Side-chain changes in a nanobody against a Cytophagia YdhG-like protein

The target was a YdhG-like domain-containing protein from Cytophagia: MQSTKKTVDEILPDLPRREQVLVKRLRYLVLECLPFATEKLVYGVPFYSQNRLICFIWPPSISWGKKKESALEKGVTLGFCQGNLMANEDGILLAENRKQVYCIYFKTLKEVDDEKIKALLYEADMIDGTFRKKK

The starting nanobody, numbered sequentially and not by an antibody scheme, was: QVQLVESGGGMVQPGGSLRLSCAASGFTFSKYHMSWVRRAPGKGPEWVSTILFKRGLTSYADSVKGRFTISRDNAKNTLYLQMNSLKPEDTALYYCARYVGRYGANGLGHWGQGTQVTVSS

A model of the two together, with the target as the first chain:
Amino acid sequence: MQSTKKTVDEILPDLPRREQVLVKRLRYLVLECLPFATEKLVYGVPFYSQNRLICFIWPPSISWGKKKESALEKGVTLGFCQGNLMANEDGILLAENRKQVYCIYFKTLKEVDDEKIKALLYEADMIDGTFRKKK
Amino acid sequence: QVQLVESGGGMVQPGGSLRLSCAASGFTFSKYHMSWVRRAPGKGPEWVSTILFKRGLTSYADSVKGRFTISRDNAKNTLYLQMNSLKPEDTALYYCARYVGRYGANGLGHWGQGTQVTVSS
């Protein structure tokens, strides 16, 4: 019986191994820091939301209508959907040509600094909380 | 060096109001989220409210929502907390804090000395 892929667990086996390892690690950190966020596939990649979209994990092998050559060389993306509201004191979040979404790129697990990534995820969660006024 | 100086505390009756101020120096105030944290007698620190560095977006602990209003004046490097409808359980030492995402309220060296608020019946 075949099914349409609807979950992050279902896409993981299809990723190149080096991307799969990074996505799993980043997903672990996201789920730990955002325990109440909804995880779902958007554009075929993991997105996380609560009051609004918070962040996403974009493996470069999954494309979406964009020029991909330089993005593929950057590795797996952790994107912050409200990145423009983050303090970004160390400048590690990259705006590039984007007004709102800021990103970090990872080629290897060694580049994943757990303490720094958790701090960014906690800040993103706090920022999302400012939208909870849901009238 | 980062300096945060709280003021405006005092003794008030239940139902009363106070306005706390925090004068900030030694950093670019307008680029940081700012928080109020309080410590009741015999208790650890409790987050009260946060205001983002831009767009005036705010959040509050459930225990103070609707009664407290956080604000900032970036031109004066000052953070404020308007506290209305005060209750005895609001009695605490109130600290102005620069948001430090890595360690929360237990961050090093980013707190003022605090201002005492006492609500006595």

All structures and binding effects described here were computed, not measured.

The first variant changed the nanobody's CDR2 with Phe53→Asn and Lys54→Val, and was predicted to bind far more weakly than the starting design. Phe53 had rested on target Leu85 and Met86, while Lys54 had touched Leu85 and hydrogen-bonded to the backbone of target Asn84. The variant could not be placed reliably, so the loss of these contacts was only a plausible cause.

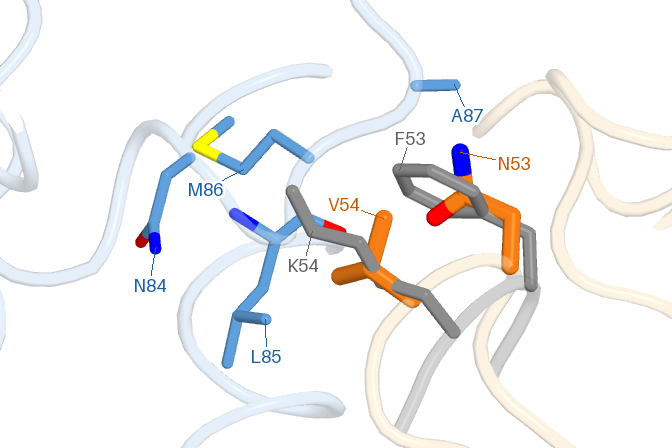
Phe53→Asn and Lys54→Val beside target Asn84 to Ala87, with old side chains gray, new ones orange and target residues blue. Throughout, dashed lines are the polar contacts of just the one model drawn; the text follows the consensus of the predictions, so the two can differ.

His33→Val in CDR1, together with Gly101→Tyr in CDR3, was predicted to impair binding severely. His33 had hydrogen-bonded to target Glu123 and the Leu85 backbone and lain against Met126, whereas Gly101 had only grazed target Ala119. No dependable pose emerged. A valine side chain cannot make those hydrogen bonds, and tyrosine may also have been too bulky.

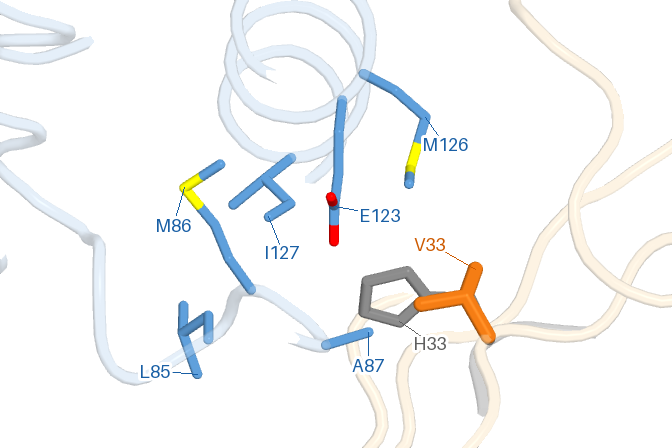
His33→Val laid onto the parent's pose, near target Leu85, Glu123 and Met126.

Combining Leu57→Ile in CDR2 with Arg102→His in CDR3 was predicted to destabilize the complex greatly. Leu57 had lain against target Thr130 and Phe131, and Arg102 had scarcely reached target Ala119. Isoleucine branches nearer the backbone and might have fitted poorly, but the variant's placement was too uncertain to show which change mattered.

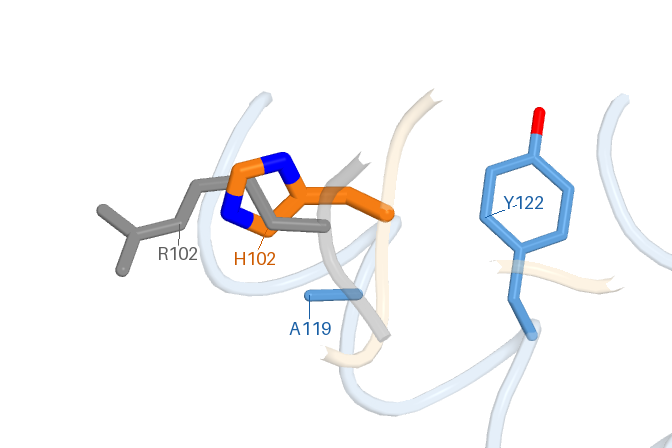
Arg102→His near target Ala119 and Tyr122.

With Phe53→Pro in CDR2 and Ala105→Lys in CDR3, the nanobody was predicted to bind more weakly. Proline gave up the ring's contacts with target Leu85 and Met86. Lysine reached target Tyr122, where alanine had made no lasting contact, but this apparently did not offset the loss in CDR2.

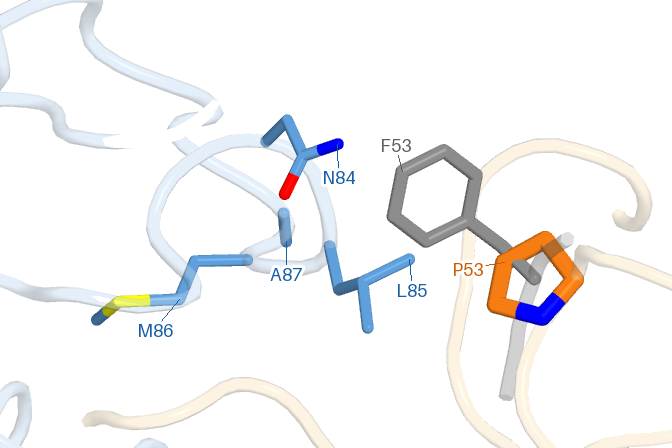
Phe53→Pro beside target Leu85 and Met86.

Much weaker binding was predicted for Arg55→Met with Ser59→Phe, both in CDR2. In the parent, Arg55 had leaned on target Leu85 and Ser59 on target Thr130. A phenyl ring may have overcrowded the space that serine occupied, though there was no trustworthy pose to confirm it.

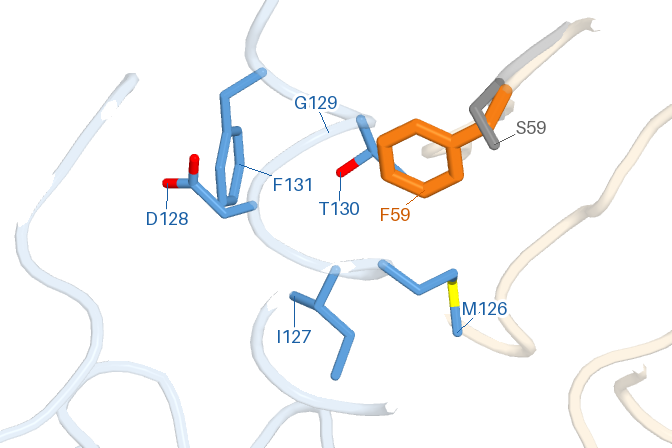
Ser59→Phe laid onto the parent's pose, beside target Met126 to Phe131.

His33→Tyr alone was predicted to impair binding greatly. The nanobody no longer had a well-defined position on the target. Although tyrosine is also aromatic and can hydrogen-bond, its longer side chain probably could not reproduce histidine's fit among target Leu85, Glu123 and Met126.

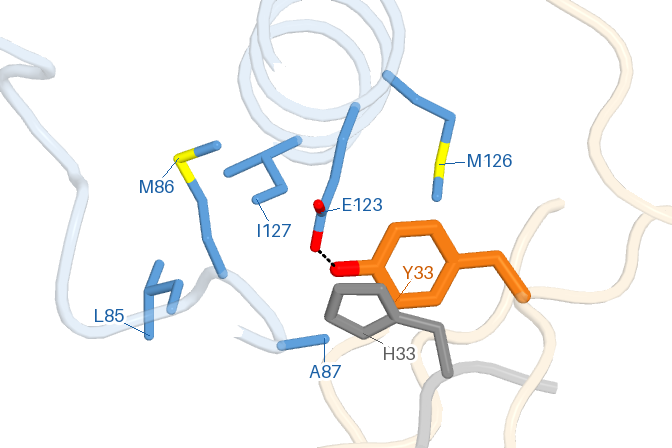
His33→Tyr among target Leu85, Glu123 and Met126.

The CDR1 pair Tyr32→Asn and His33→Arg was predicted to destabilize the complex severely. Beyond removing histidine, it took away the tyrosine that had lain against target Glu89 and hydrogen-bonded to it. Arginine might in principle pair with target Glu123, but no convincing arrangement appeared.

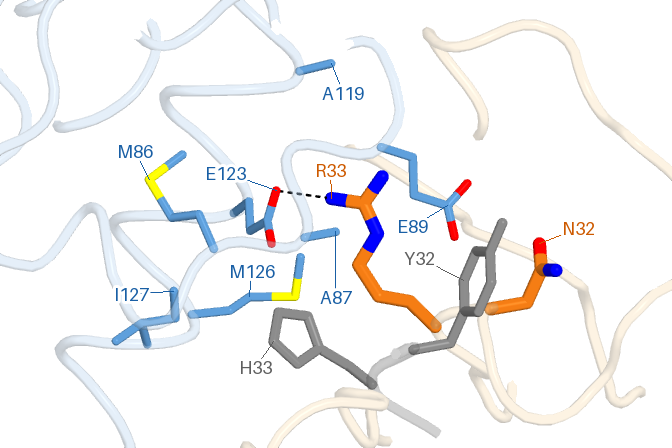
Tyr32→Asn and His33→Arg near target Glu89, Glu123 and Met126.

A variant carrying Phe53→Tyr and the CDR3 change Leu108→Phe was predicted to bind more weakly. Tyr53 hydrogen-bonded to the backbone of target Met86, and its packing shifted from Leu85 and Met86 to Met86 and Ala87. Position 108 made no persistent target contact in either form. The contacts did not clearly explain the decline, but an added hydrogen bond was evidently no guarantee of a gain.

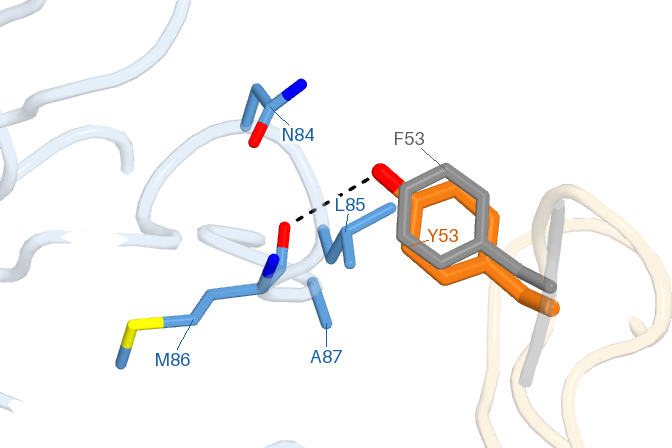
Phe53→Tyr beside target Leu85, Met86 and Ala87.

Ala105→Lys and Leu108→Phe, now made together, were predicted to improve binding, and this variant became the parent. Lys105 lay along target Asp125 and Met126 and formed a salt bridge with Asp125, while Phe108 still had no stable partner on the target. Lysine suits such a spot, with a hydrocarbon stem for methionine and a positive tip for aspartate, although neither change was tested alone. Both had appeared in unsuccessful variants, which suggested that the changes at position 53 had caused those setbacks.

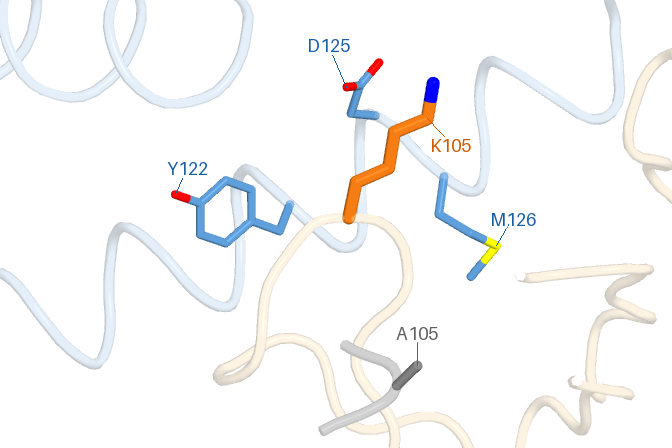
Ala105→Lys near target Tyr122, Asp125 and Met126, with the old binder laid onto the new pose.

On this parent, Thr58→Asn in CDR2 with Lys105→Thr was predicted to weaken binding greatly. Position 58 only brushed target Thr130 before and after. Thr105 kept neither the salt bridge nor the packing of lysine, and nanobody Leu57 lost a contact it had been making with target Leu85, so the disturbance reached beyond the changed residues.

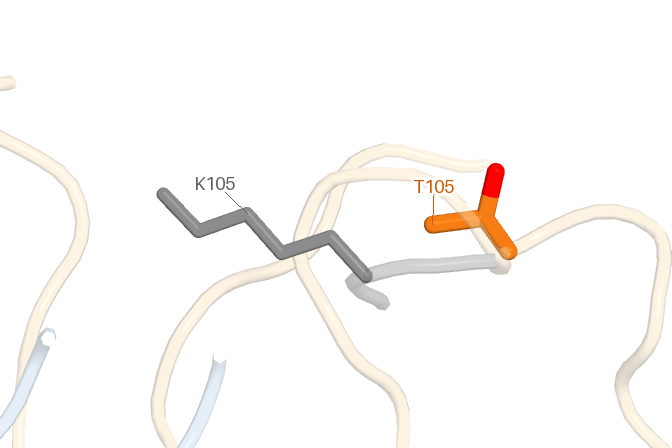
Lys105→Thr with the old binder laid onto the new pose and no target residue near enough to draw.

His33→Tyr with Leu57→Val was predicted to bind far more weakly. His33 had held target Glu123 and Met126, and Leu57 had spanned target Leu85, Thr130 and Phe131. The model settled on no reliable complex. Tyrosine had already been damaging by itself, so little could be learned about the shorter valine.

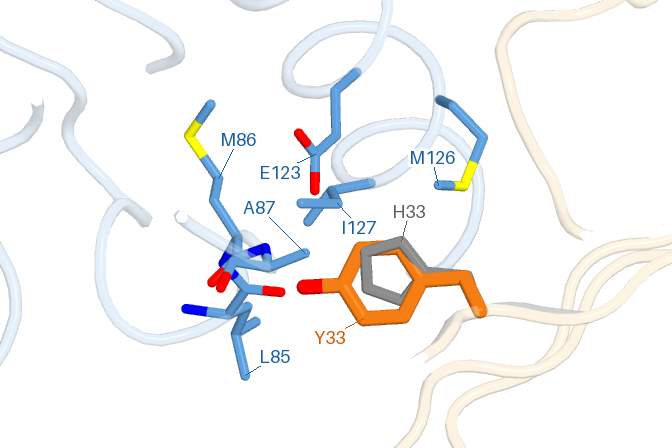
His33→Tyr overlaid on the parent's pose, near target Leu85, Glu123 and Met126.

The single CDR3 change Gly104→Phe was predicted to impair binding. Glycine had just skimmed target Tyr122, and the new ring found no consistent contact. The loop may have needed glycine's small size or backbone freedom here.

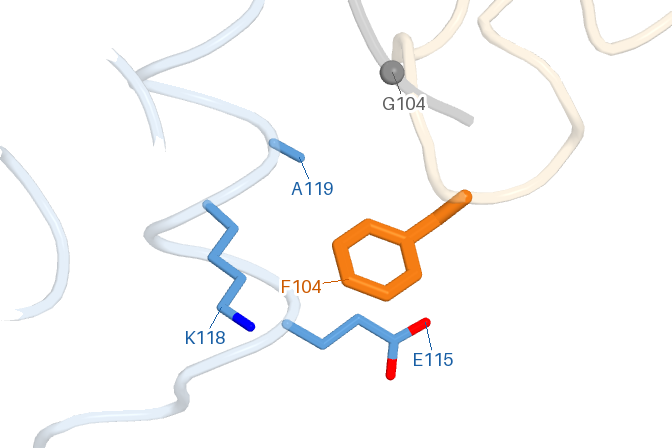
Gly104→Phe near target Glu115, Lys118 and Ala119, with the old binder laid onto the new pose.

Gly101→Ala was predicted to stabilize the complex and was carried forward. Where glycine had hardly reached target Ala119 and Tyr122, alanine settled against Ala119 and Glu123. Its methyl group probably filled a small gap against the target helix, and may also have stiffened the loop.

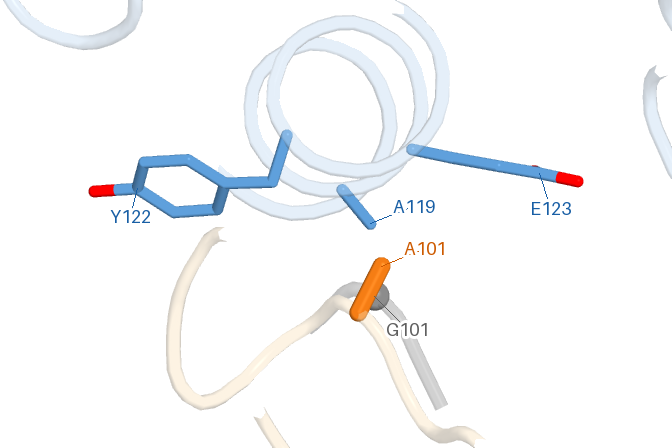
Gly101→Ala beside target Ala119, Tyr122 and Glu123.

Arg55→Leu with Ala101→Lys was predicted to impair binding severely. Leu55 stayed on target Leu85, while Lys101 kept target Ala119 and traded packing against Glu123 for a salt bridge with Asp90. Nanobody His33 and Tyr99 gained hydrogen bonds to the target backbone, but CDR2 loosened: Leu52, Lys54 and Leu57 lost their respective contacts with target Met126, Asn84 and Leu85. Accommodating the long lysine may have shifted the nanobody, though a role for Leu55 could not be excluded.

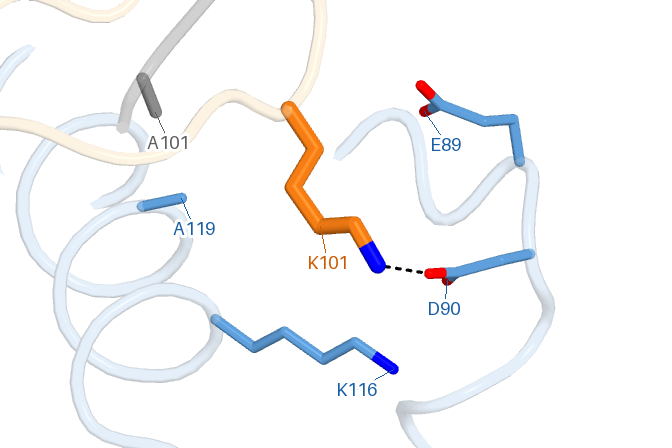
Ala101→Lys near target Glu89, Asp90, Lys116 and Ala119, with the old binder laid onto the new pose.

With Val100→Asp and Asn106→His in CDR3, the nanobody was predicted to bind more tightly, and both changes entered the parent. Position 100 had no sustained target contact before or after, and His106 merely grazed target Met126. Direct contacts did not explain the gain; an effect on loop shape was one possibility.

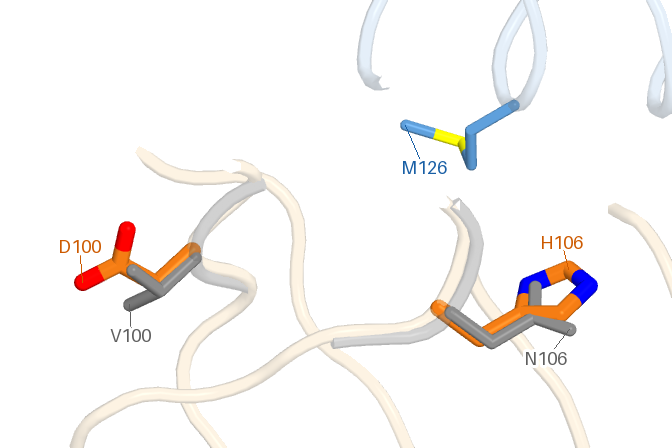
Val100→Asp and Asn106→His, shown with target Met126.

Lys105→Thr on its own left predicted binding about the same, and lysine was retained. Threonine preserved the packing against target Asp125 and Met126 and replaced the salt bridge with a hydrogen bond to Asp125. A positive charge therefore seemed dispensable in this parent. The earlier large loss involving Thr105 might have reflected Thr58→Asn, or a CDR3 that lacked the later changes.

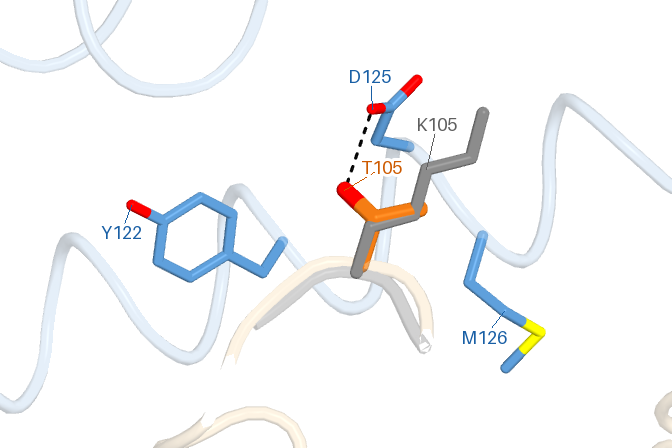
Lys105→Thr beside target Tyr122, Asp125 and Met126.

Arg55→Gly with Ala101→Ser was predicted to make little difference to binding and was not adopted. Ser101 kept alanine's packing, which by then involved target Ala119, Tyr122 and Glu123, and added a hydrogen bond to the Ala119 backbone. Nanobody positions 54 and 55 ceased to lie against target Leu85, while Phe53 moved onto it from Met86. Either both changes were tolerated or their effects cancelled.

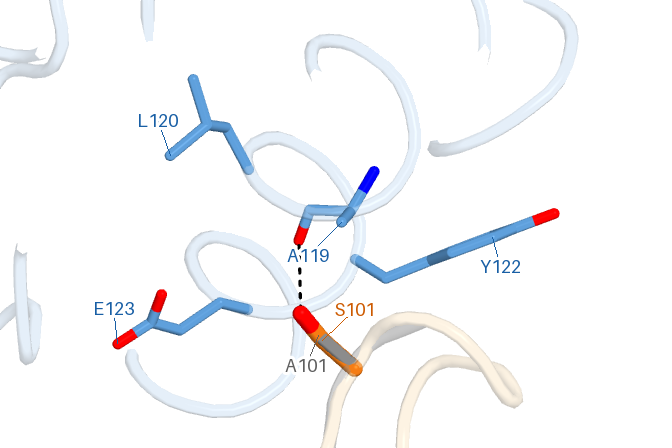
Ala101→Ser beside target Ala119, Leu120, Tyr122 and Glu123.

The best design carried Val100→Asp, Gly101→Ala, Ala105→Lys, Asn106→His and Leu108→Phe. It had a confidently modelled interface and was predicted to bind far more tightly than the starting nanobody. Its sequence was: QVQLVESGGGMVQPGGSLRLSCAASGFTFSKYHMSWVRRAPGKGPEWVSTILFKRGLTSYADSVKGRFTISRDNAKNTLYLQMNSLKPEDTALYYCARYDARYGKHGFGHWGQGTQVTVSS

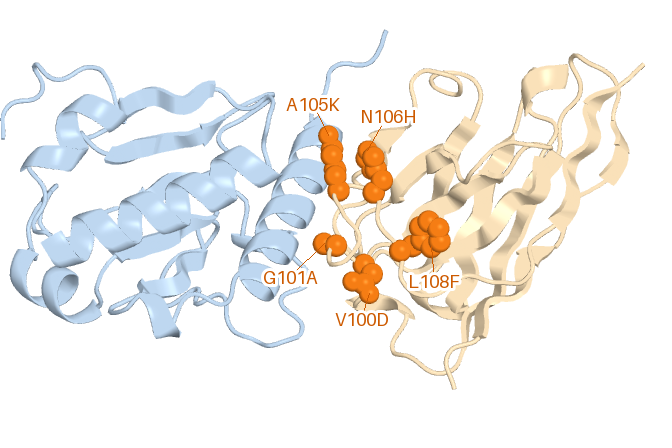
The final complex, with the target pale blue, the nanobody pale orange and side chains that differ from the start as orange spheres.

Overall, the predictions favored a binder that covered the target's largely nonpolar patch of Leu85, Met86, Met126, Ile127, Thr130 and Phe131 with hydrophobic side chains, here Leu52, Phe53 and Leu57. They also favored polar partners for the nearby acids: nanobody Tyr32 for target Glu89, His33 for Glu123, and lysine at 105 for Asp125, with threonine an alternative in the final loop. His33 had the strongest case for being left alone, since every variant that replaced it fared far worse. Against the target helix around Ala119, position 101 did best with a small side chain, alanine or possibly serine.

The predictions argued against putting a large ring in place of nanobody Gly104. On the less certain evidence of paired changes, they also disfavored bulk at positions 59 and 101 and replacement of Phe53 or Leu57. New hydrogen bonds and salt bridges did not improve predicted binding when they came with a loss of existing CDR2 packing, and all the predicted gains came from adjusting CDR3 while keeping the CDR1 and CDR2 sequences intact.